The target is the SnoaL-like domain-containing protein from Rachicladosporium.

Target sequence: MAAQDALYDTLRSTAERWVLATLPKTPGTNEVDYDRILSLLTPDAEISWGHSLFVSQTPPLRGTKTPDGFLEHMRSMAPRLGTWQIAIADICVDTTKRSAVVRADFDMQAEVDGEVLRNEILFWVKLDESGTKVKASTEFVDPIASGKLRELMMAKAAKAGGGAGKVG

Starting binder, 85 residues: YNKKLFKKHMEKIMDAPNEAEKEMLMKMMQRAIDLMREANATGSEDVKQRAKNMAEGVKFVLRQFMGFSLKQAEQMIQILREMAQ

Predicted complex (target, then binder):
């Protein structure tokens, strides 16, 4: 009972911190804390996206990324976004499997003063034996919201070689 | 320029599923080449900066729409630069 309560709290906290780790360092900006992201991952962490049909049609999201591969993805994406906010709506934790499902709302803008597009995302997270690090994370995004943001990002990039939005 | 590498990278682009995205990338790549040629011909710092900005846009689209690694995207930019000489 007490050991399971402590494990539950640890798993919940780690899953929450993982989902929030991609927030900008300062609200309203696009500067990401990459050390924070990396600190929450095991060295062999496996990061991927679902839904399989959407992913098959979205080349940069195909396959499984290492921690360094995930950071590379973020480094190319984040500077091209205006800003974003993340709100955790709910969490389901399985202490036996050391896993969590996090439901989160990502409110994203390709431009700082532009249209806010909500992407309702599910994270399926597996945690290590300590419960303090992520071993695996699959991010299931809304393909329609992602598609709309990608259209804005392409248009922005083509106009001046400038900014882009998050798609995954 | 490295024609074999260019062909390989172009095949990856053409295999991508979104036709509108491929068309826009092709336009952006041609625009980058045109700006690079103008910069080479005139020596204009303004045109050189516009070429650099377009090249950064091309790299972004290659990485975030076509699935290129940073290295592959940089290889493509260098090919475009050589084509512009």
């Amino acid at each position: 009972m007490a050991a399971q309560d402590a494990l539950y709290d640890t798993l919940r906290s780690t899953a929450e911190r993982w989902v929030l780790a991609t927030l900008p360092k300062t609200p309203g900006t696009n500067e990401v804390d990459y050390d924070r992201i990396l600190s929450l991952l095991t060295p062999d962490a496996e990061i991927s996206w679902g839904h399989s049909l959407f992913v098959s049609q979205t080349p940069p999201l195909r396959g499984t990324k290492t921690p360094d591969g995930f950071l590379e993805h973020m480094r190319s994406m984040a500077p091209r976004l205006g800003t974003w906010q993340i709100a955790i709506a709910d969490i389901c934790v399985d202490t036996t499997k050391r896993s969590a499902v996090v439901r989160a709302d990502f409110d994203m803008q390709a431009e700082v003063d532009g249209e806010v597009l909500r992407n309702e995302i599910l994270f399926w997270v597996k945690l290590d034996e300590s419960g303090t690090k992520v071993k695996a994370s699959t991010e299931f995004v809304d393909p329609i919201a992602s598609g709309k943001l990608r259209e804005l990002m392409m248009a922005k990039a083509a106009k001046a070689g400038g900014g882009a939005g998050k798609v995954g | 320029y490295n024609k074999k590498l260019f062909k390989k990278h172009m095949e990856k682009i053409m295999d991508a599923p979104n036709e509108a995205e491929k068309e826009m990338l092709m336009k952006m790549m041609q625009r980058a080449i045109d700006l690079m040629r103008e910069a080479n011909a005139t020596g204009s710092e303004d045109v050189k900066q516009r070429a650099k900005n377009m090249a950064e846009g091309v790299k972004f689209v290659l990485r975030q729409f076509m699935g290129f690694s940073l290295k592959q995207a940089e290889q493509m930019i260098q090919i475009l630069r050589e084509m512009a000489q």

Every structure described here, and every change in binding, came out of a computer; nothing was measured in a laboratory.

### V61F

We began on the binder's third helix, where Val61 lay against the target's Met154. The mutation put a phenylalanine there. This mutant was a much poorer predicted binder than the starting design, which stayed the best design so far. The model was too unsure of the complex for any new contacts to be read. Phe61 may simply have been too large for a place that valine filled.

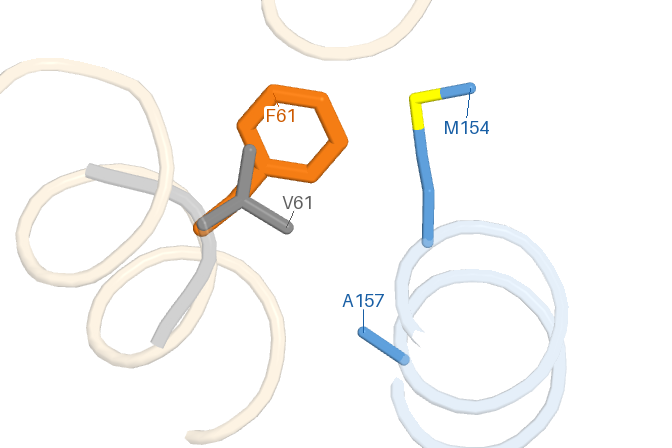
Close-up of V61F near the target's Met154 and Ala157, with the old side chain in gray, the new one in orange and the target's residues in blue. Dashes in these pictures mark polar contacts in a single prediction; the text counts only contacts that most of the models share.

### P17N

Pro17 sat in a loop of the binder, against the target's Gln57 and Pro59. The mutation replaced it with asparagine. Predicted binding was weaker than for the best design so far, so proline stayed. Asn17 made only slight contact with the target's Ser56, Gln57 and Arg62. Losing the contact with Pro59 probably accounted for part of the drop.

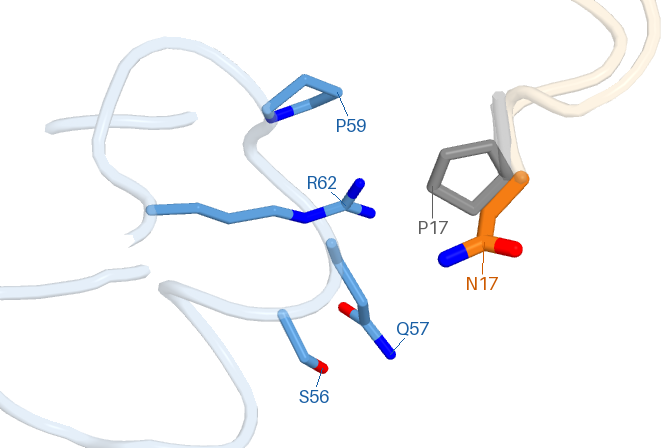
Close-up of P17N with the target's Ser56, Gln57, Pro59 and Arg62.

### E21M + M24Q

Two mutations came together on the binder's second helix. Glu21 had formed a salt bridge with the target's Arg150 and touched Met154; Met24 had rested on the target's Met154 and Ala158. The double mutant came out far behind in the prediction, and neither mutation was kept. No reliable contacts could be read. Methionine has no charge to offer Arg150, which may have hurt, but the pair cannot be separated.

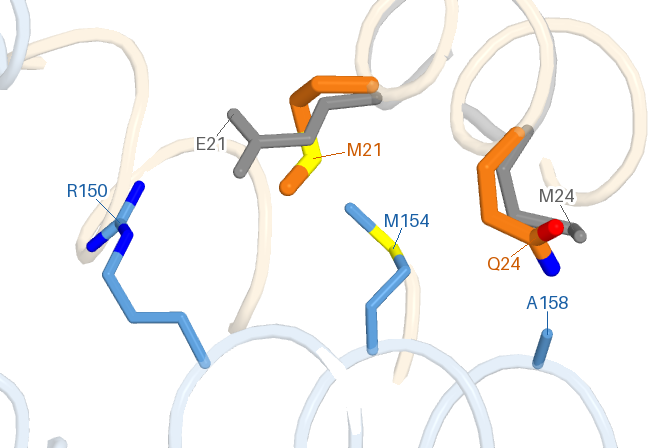
Close-up of M24Q and E21M, laid onto the earlier design's pose, with the target's Arg150, Met154 and Ala158.

### F65L

Phe65, on the third helix, had covered the target's Arg150 and Met154. Here it became leucine, and nothing else changed. The mutant ranked far worse than the best design so far, which again went forward untouched. Its placement on the target was too uncertain to describe. Leucine is nonpolar too, but smaller and without a ring, so a nonpolar character alone was probably not enough.

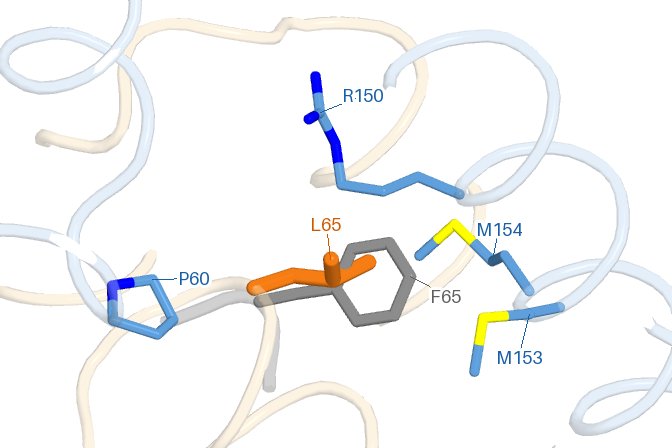
Close-up of F65L with the target's Pro60, Arg150, Met153 and Met154.

### F65I + G67M

Position 65 changed again, this time to isoleucine, along with Gly67 in the loop that follows. That glycine had made only light contact with the target's Pro59 and Pro60. Predicted binding was much weaker than for the best design so far, and both mutations were dropped. The contacts could not be resolved. Isoleucine, like leucine, lacks the ring, though the bulk added at position 67 may have contributed as well.

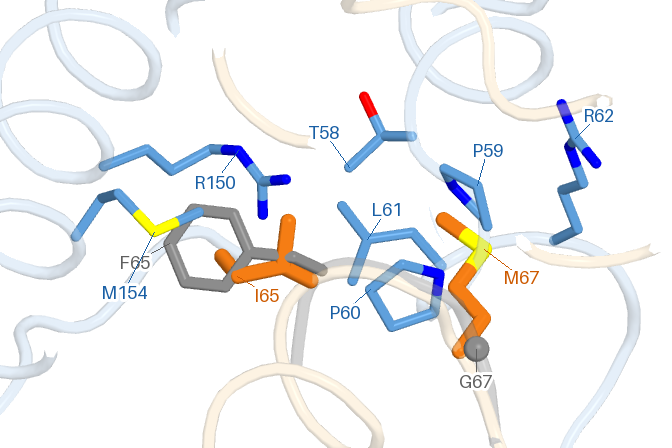
Close-up of F65I and G67M, laid onto the earlier design's pose, with the target's Thr58, Pro59, Pro60, Leu61, Arg62, Arg150 and Met154.

### F60H

Phe60, also on the third helix, had the broadest nonpolar contact of all, touching the target's Ser76, Met77, Arg80, Met153 and Ala157. The mutation made it histidine. This was a poorer predicted binder than the best design so far, and Phe60 was retained. His60 held on to Arg80 alone, while the binder's Phe65 picked up Met153. Histidine is more polar, which likely suited the two methionines and the alanine less well.

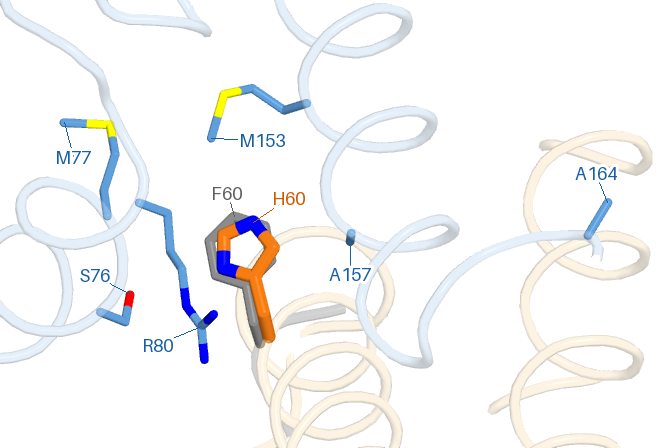
Close-up of F60H with the target's Ser76, Met77, Arg80, Met153, Ala157 and Ala164.

### M24F + F60L

This double mutant turned Met24, which had lain on the target's Met154 and Ala158, into phenylalanine, and Phe60, with its five target neighbors, into leucine. It came out far behind the best design so far, and neither mutation was carried forward. The modelled complex was too doubtful to show what replaced the old contacts. The smaller, ringless Leu60 may have covered less of the target, but Phe24 could equally share the blame.

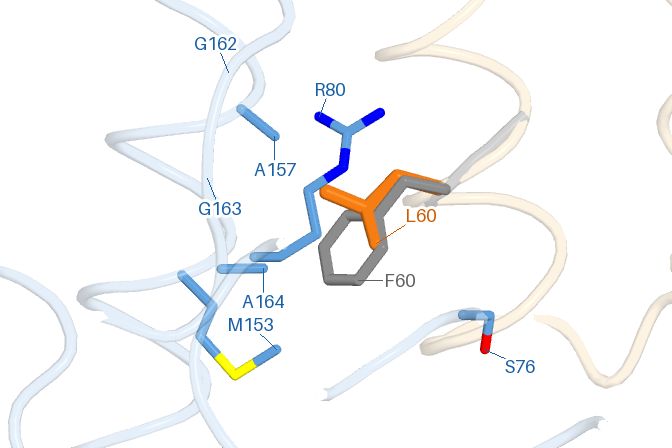
Close-up of F60L, laid onto the earlier design's pose, with the target's Ser76, Arg80, Met153, Ala157, Gly162, Gly163 and Ala164.

### M24K + F65H

Next, Met24 became lysine and Phe65 became histidine. Both old side chains had touched the target's Met154, with Met24 also reaching Ala158 and Phe65 reaching Arg150. The mutant ranked far below the best design so far, which remained unchanged. Again, no contacts could be trusted. Histidine's polarity may have been a poor match for Met154, but lysine's part in the loss is unknown.

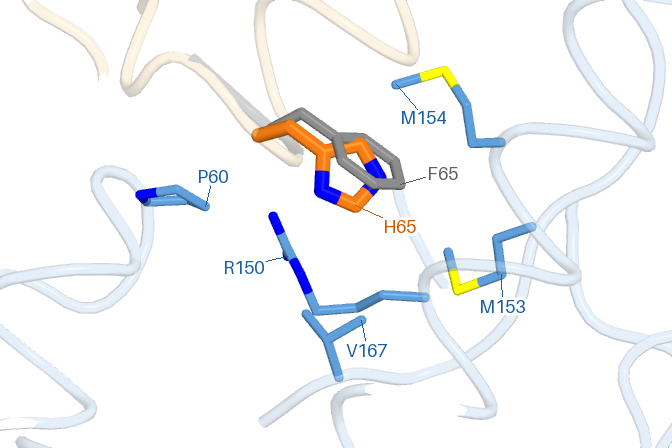
Close-up of F65H, laid onto the earlier design's pose, with the target's Pro60, Arg150, Met153, Met154 and Val167.

### F65Y + G67I

Tyrosine at position 65 kept the aromatic ring that had faced the target's Arg150 and Met154, and added a hydroxyl. Isoleucine replaced Gly67, which had lightly touched Pro59 and Pro60. As a predicted binder, the pair was much poorer than the best design so far, and both residues reverted. The interface could not be read with confidence. The added hydroxyl, the bulkier loop residue or both may have been unwelcome.

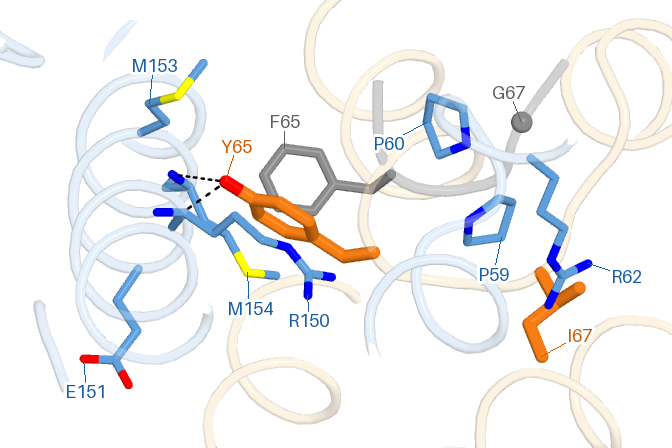
Close-up of F65Y and G67I with the target's Pro59, Pro60, Arg62, Arg150, Glu151, Met153 and Met154.

### Q64Y + G67W

Gln64, on the third helix, had been busy. Its side chain hydrogen-bonded to the target's His73, including the backbone there, and to Ser76; it also touched Met77, and its own backbone bonded to Arg150. It became tyrosine while Gly67, lightly touching Pro59 and Pro60, became tryptophan. Predicted binding was far weaker, and the best design so far stood.

The binder had shifted on the target. Trp67 did settle on both prolines, and Tyr64 met Met77 and Arg80, but Gln64's hydrogen bonds were gone. So were the Glu56 backbone bond to Arg80, Arg63's bond to the backbone of Glu72, and Phe60's contact with Ser76. Tyrosine lacks glutamine's amide, so it probably could not replace that bonding.

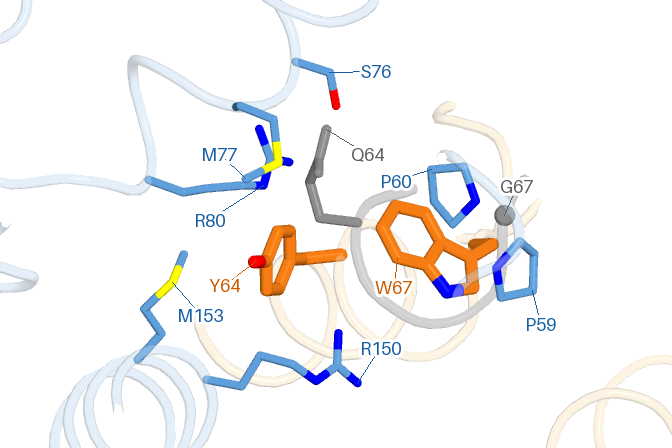
Close-up of Q64Y and G67W with the target's Pro59, Pro60, Ser76, Met77, Arg80, Arg150 and Met153.

### E21D + S69I

Glu21, with its salt bridge to the target's Arg150 and its contact with Met154, became aspartate. Ser69, in a loop and only lightly touching the target's Glu72, became isoleucine. The mutant ranked far worse than the best design so far, and both mutations were set aside. Its contacts were too uncertain to list. Aspartate keeps the charge but is shorter, so it may have reached Arg150 less well; Ile69 may also have done harm.

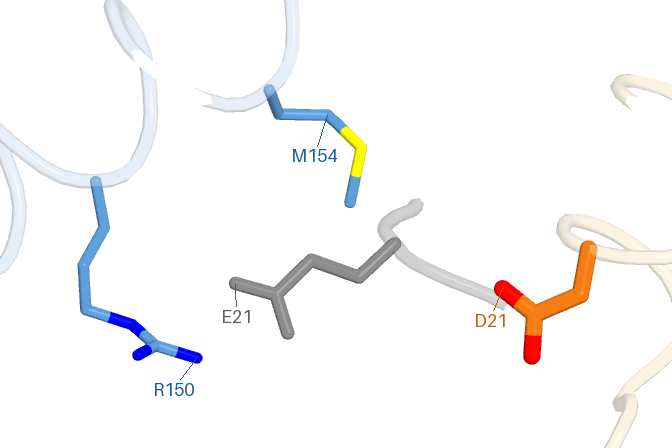
Close-up of E21D, laid onto the earlier design's pose, with the target's Arg150 and Met154.

### M24E + F60I

Here Met24, on the target's Met154 and Ala158, became glutamate, and Phe60, at the center of its five-residue patch, became isoleucine. The pair came out far behind in the prediction, so the best design so far kept its methionine and phenylalanine. Glu24 still touched Met154, but Ile60 kept only Arg80 and Ala157. Hydrogen bonds from Glu56, Arg63 and Gln64 were lost, and new contacts from Gln64 to the backbone of Ser76 and from Phe65 to Met153 did not make up for them. Isoleucine's smaller, ringless side chain probably covered the patch less well.

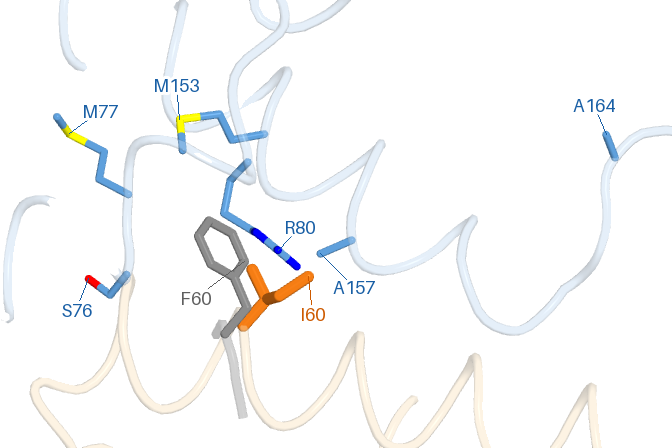
Close-up of F60I with the target's Ser76, Met77, Arg80, Met153, Ala157 and Ala164.

### P17V + M24K

Pro17, on the target's Gln57 and Pro59, became valine, and Met24, on Met154 and Ala158, became lysine. This was a poorer predicted binder than the best design so far, and neither mutation stayed. Val17 only grazed Gln57 and Arg62, and Lys24 kept Met154 but not Ala158. Asn53 gained a hydrogen bond to the backbone of Ala160, while Phe60 lost Ser76 and Gln64 its bond to His73's side chain. The missing Pro59 contact may again have mattered.

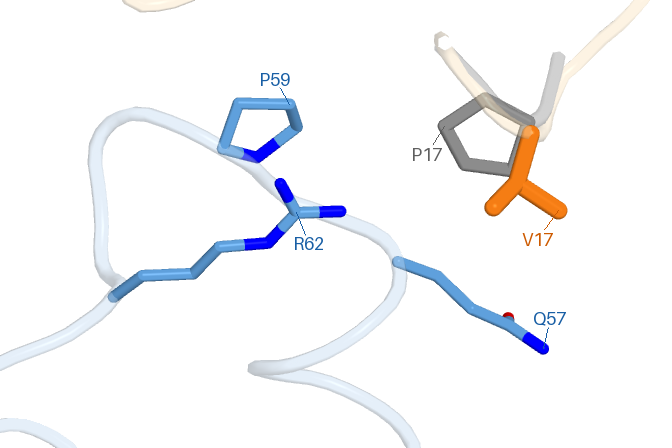
Close-up of P17V with the target's Gln57, Pro59 and Arg62.

### Q49K + N53D

Both of these positions were on the third helix. Gln49 had no steady contact with the target, and Asn53 only brushed Ala160 and Gly161. They became lysine and aspartate. The double mutant was a better predicted binder and became the best design so far, with both mutations carried forward. Yet the contacts at these two positions were essentially unchanged, so they do not explain the gain.

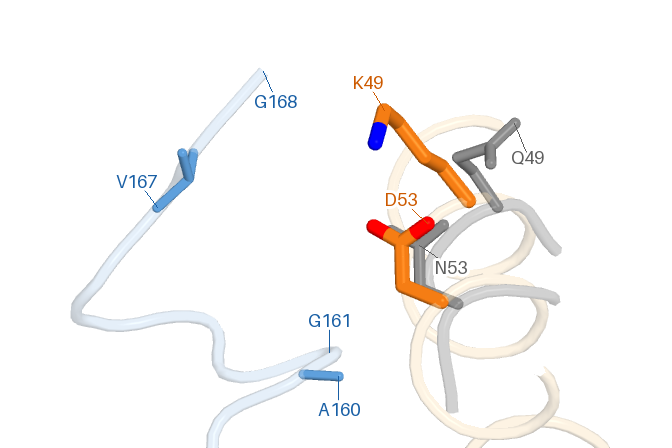
Close-up of N53D and Q49K with the target's Ala160, Gly161, Val167 and Gly168.

### G57A

On that new background, Gly57 of the third helix, which had lightly touched the target's Arg80 and Ala157, became alanine. Predicted binding was stronger, and G57A joined the best design so far. Ala57 now sat firmly against Ala157. The likely reason is its extra methyl group, small and nonpolar like the target residue it met.

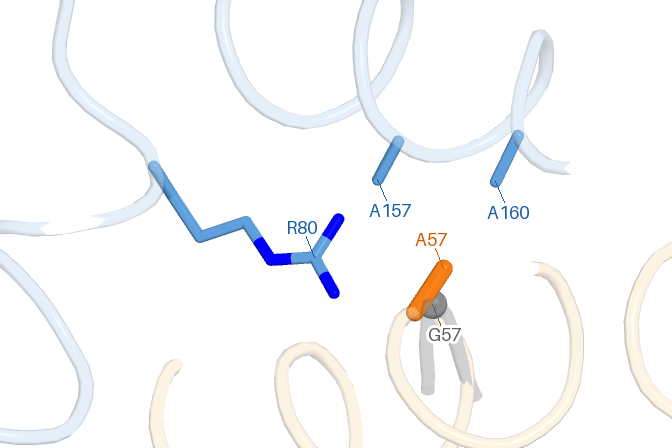
Close-up of G57A with the target's Arg80, Ala157 and Ala160.

### M24E + R63Q

Glutamate returned at position 24, where methionine had touched the target's Met154 and Ala158. With it, Arg63 on the third helix became glutamine; the arginine had formed a salt bridge with Glu72, bonded to that residue's backbone and touched Ser76. The mutant came out ahead of the best design so far, and both mutations were kept. Glu24 held both of its predecessor's contacts. Gln63 kept only Ser76, while the binder's Leu70 gained contact with Glu72. Nothing here explains why giving up a salt bridge went with a better rank.

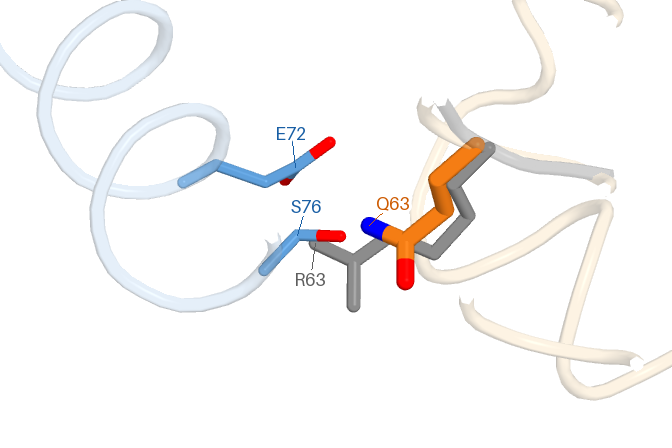
Close-up of R63Q with the target's Glu72 and Ser76.

### P17W

Pro17, still on the target's Gln57 and Pro59, became tryptophan. The mutant ranked worse than the best design so far, which kept its proline. Trp17 touched Gln57 but not Pro59, and a new hydrogen bond from Arg31 to the backbone of Ala158 did not compensate. Size and nonpolar character evidently did not guarantee the Pro59 contact, whose loss may have counted here too.

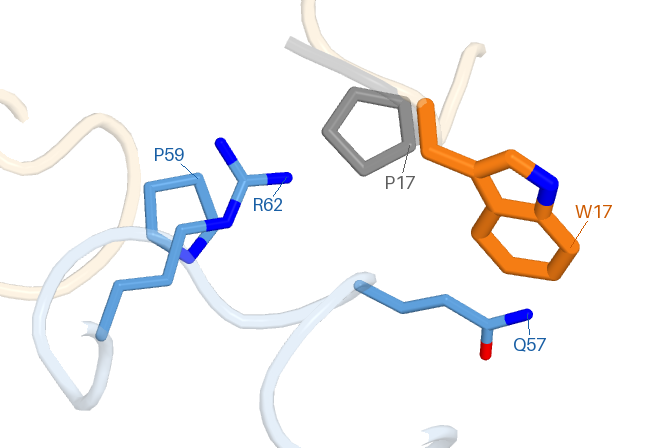
Close-up of P17W with the target's Gln57, Pro59 and Arg62.

### The overall best

The best design overall carried M24E, Q49K, N53D, G57A and R63Q, and was a far better predicted binder than the start.

Final binder: YNKKLFKKHMEKIMDAPNEAEKEELMKMMQRAIDLMREANATGSEDVKKRAKDMAEAVKFVLQQFMGFSLKQAEQMIQILREMAQ

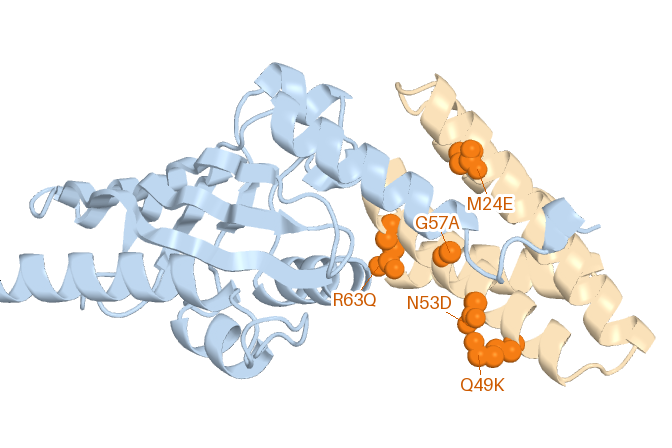
The whole final complex, with the target in pale blue, the binder in pale orange and the side chains that differ from the start as orange spheres.

### What this target wants from a binder

The predictions favor a third helix that presents phenylalanine at positions 60 and 65, toward the target's Met153, Met154, Ala157 and the arginines beside them. Histidine at 60 and leucine at 65 each fell short alone, and the other replacements fell short in company. Val61 is best left no larger, and a small alanine at 57 suits Ala157.

Around that core, polar groups do precise work. Gln64 is worth keeping for its hydrogen bonds to His73 and Ser76, and Glu21 for its salt bridge with Arg150, though both were tested only alongside other mutations. Pro17 is the safest choice against Pro59: asparagine and tryptophan did worse alone, and valine did worse beside M24K. Bulk at Gly67 is best avoided, with the caution that it was never tried alone.

Position 24 accepts glutamate in the final design, although the same residue appeared in a losing pair with F60I. Gln63 came in with it, so their shares of the gain are unknown, as are those of Lys49 and Asp53. What the predictions favor, then, is guarding the aromatic and hydrogen-bonding core and looking for gains around it.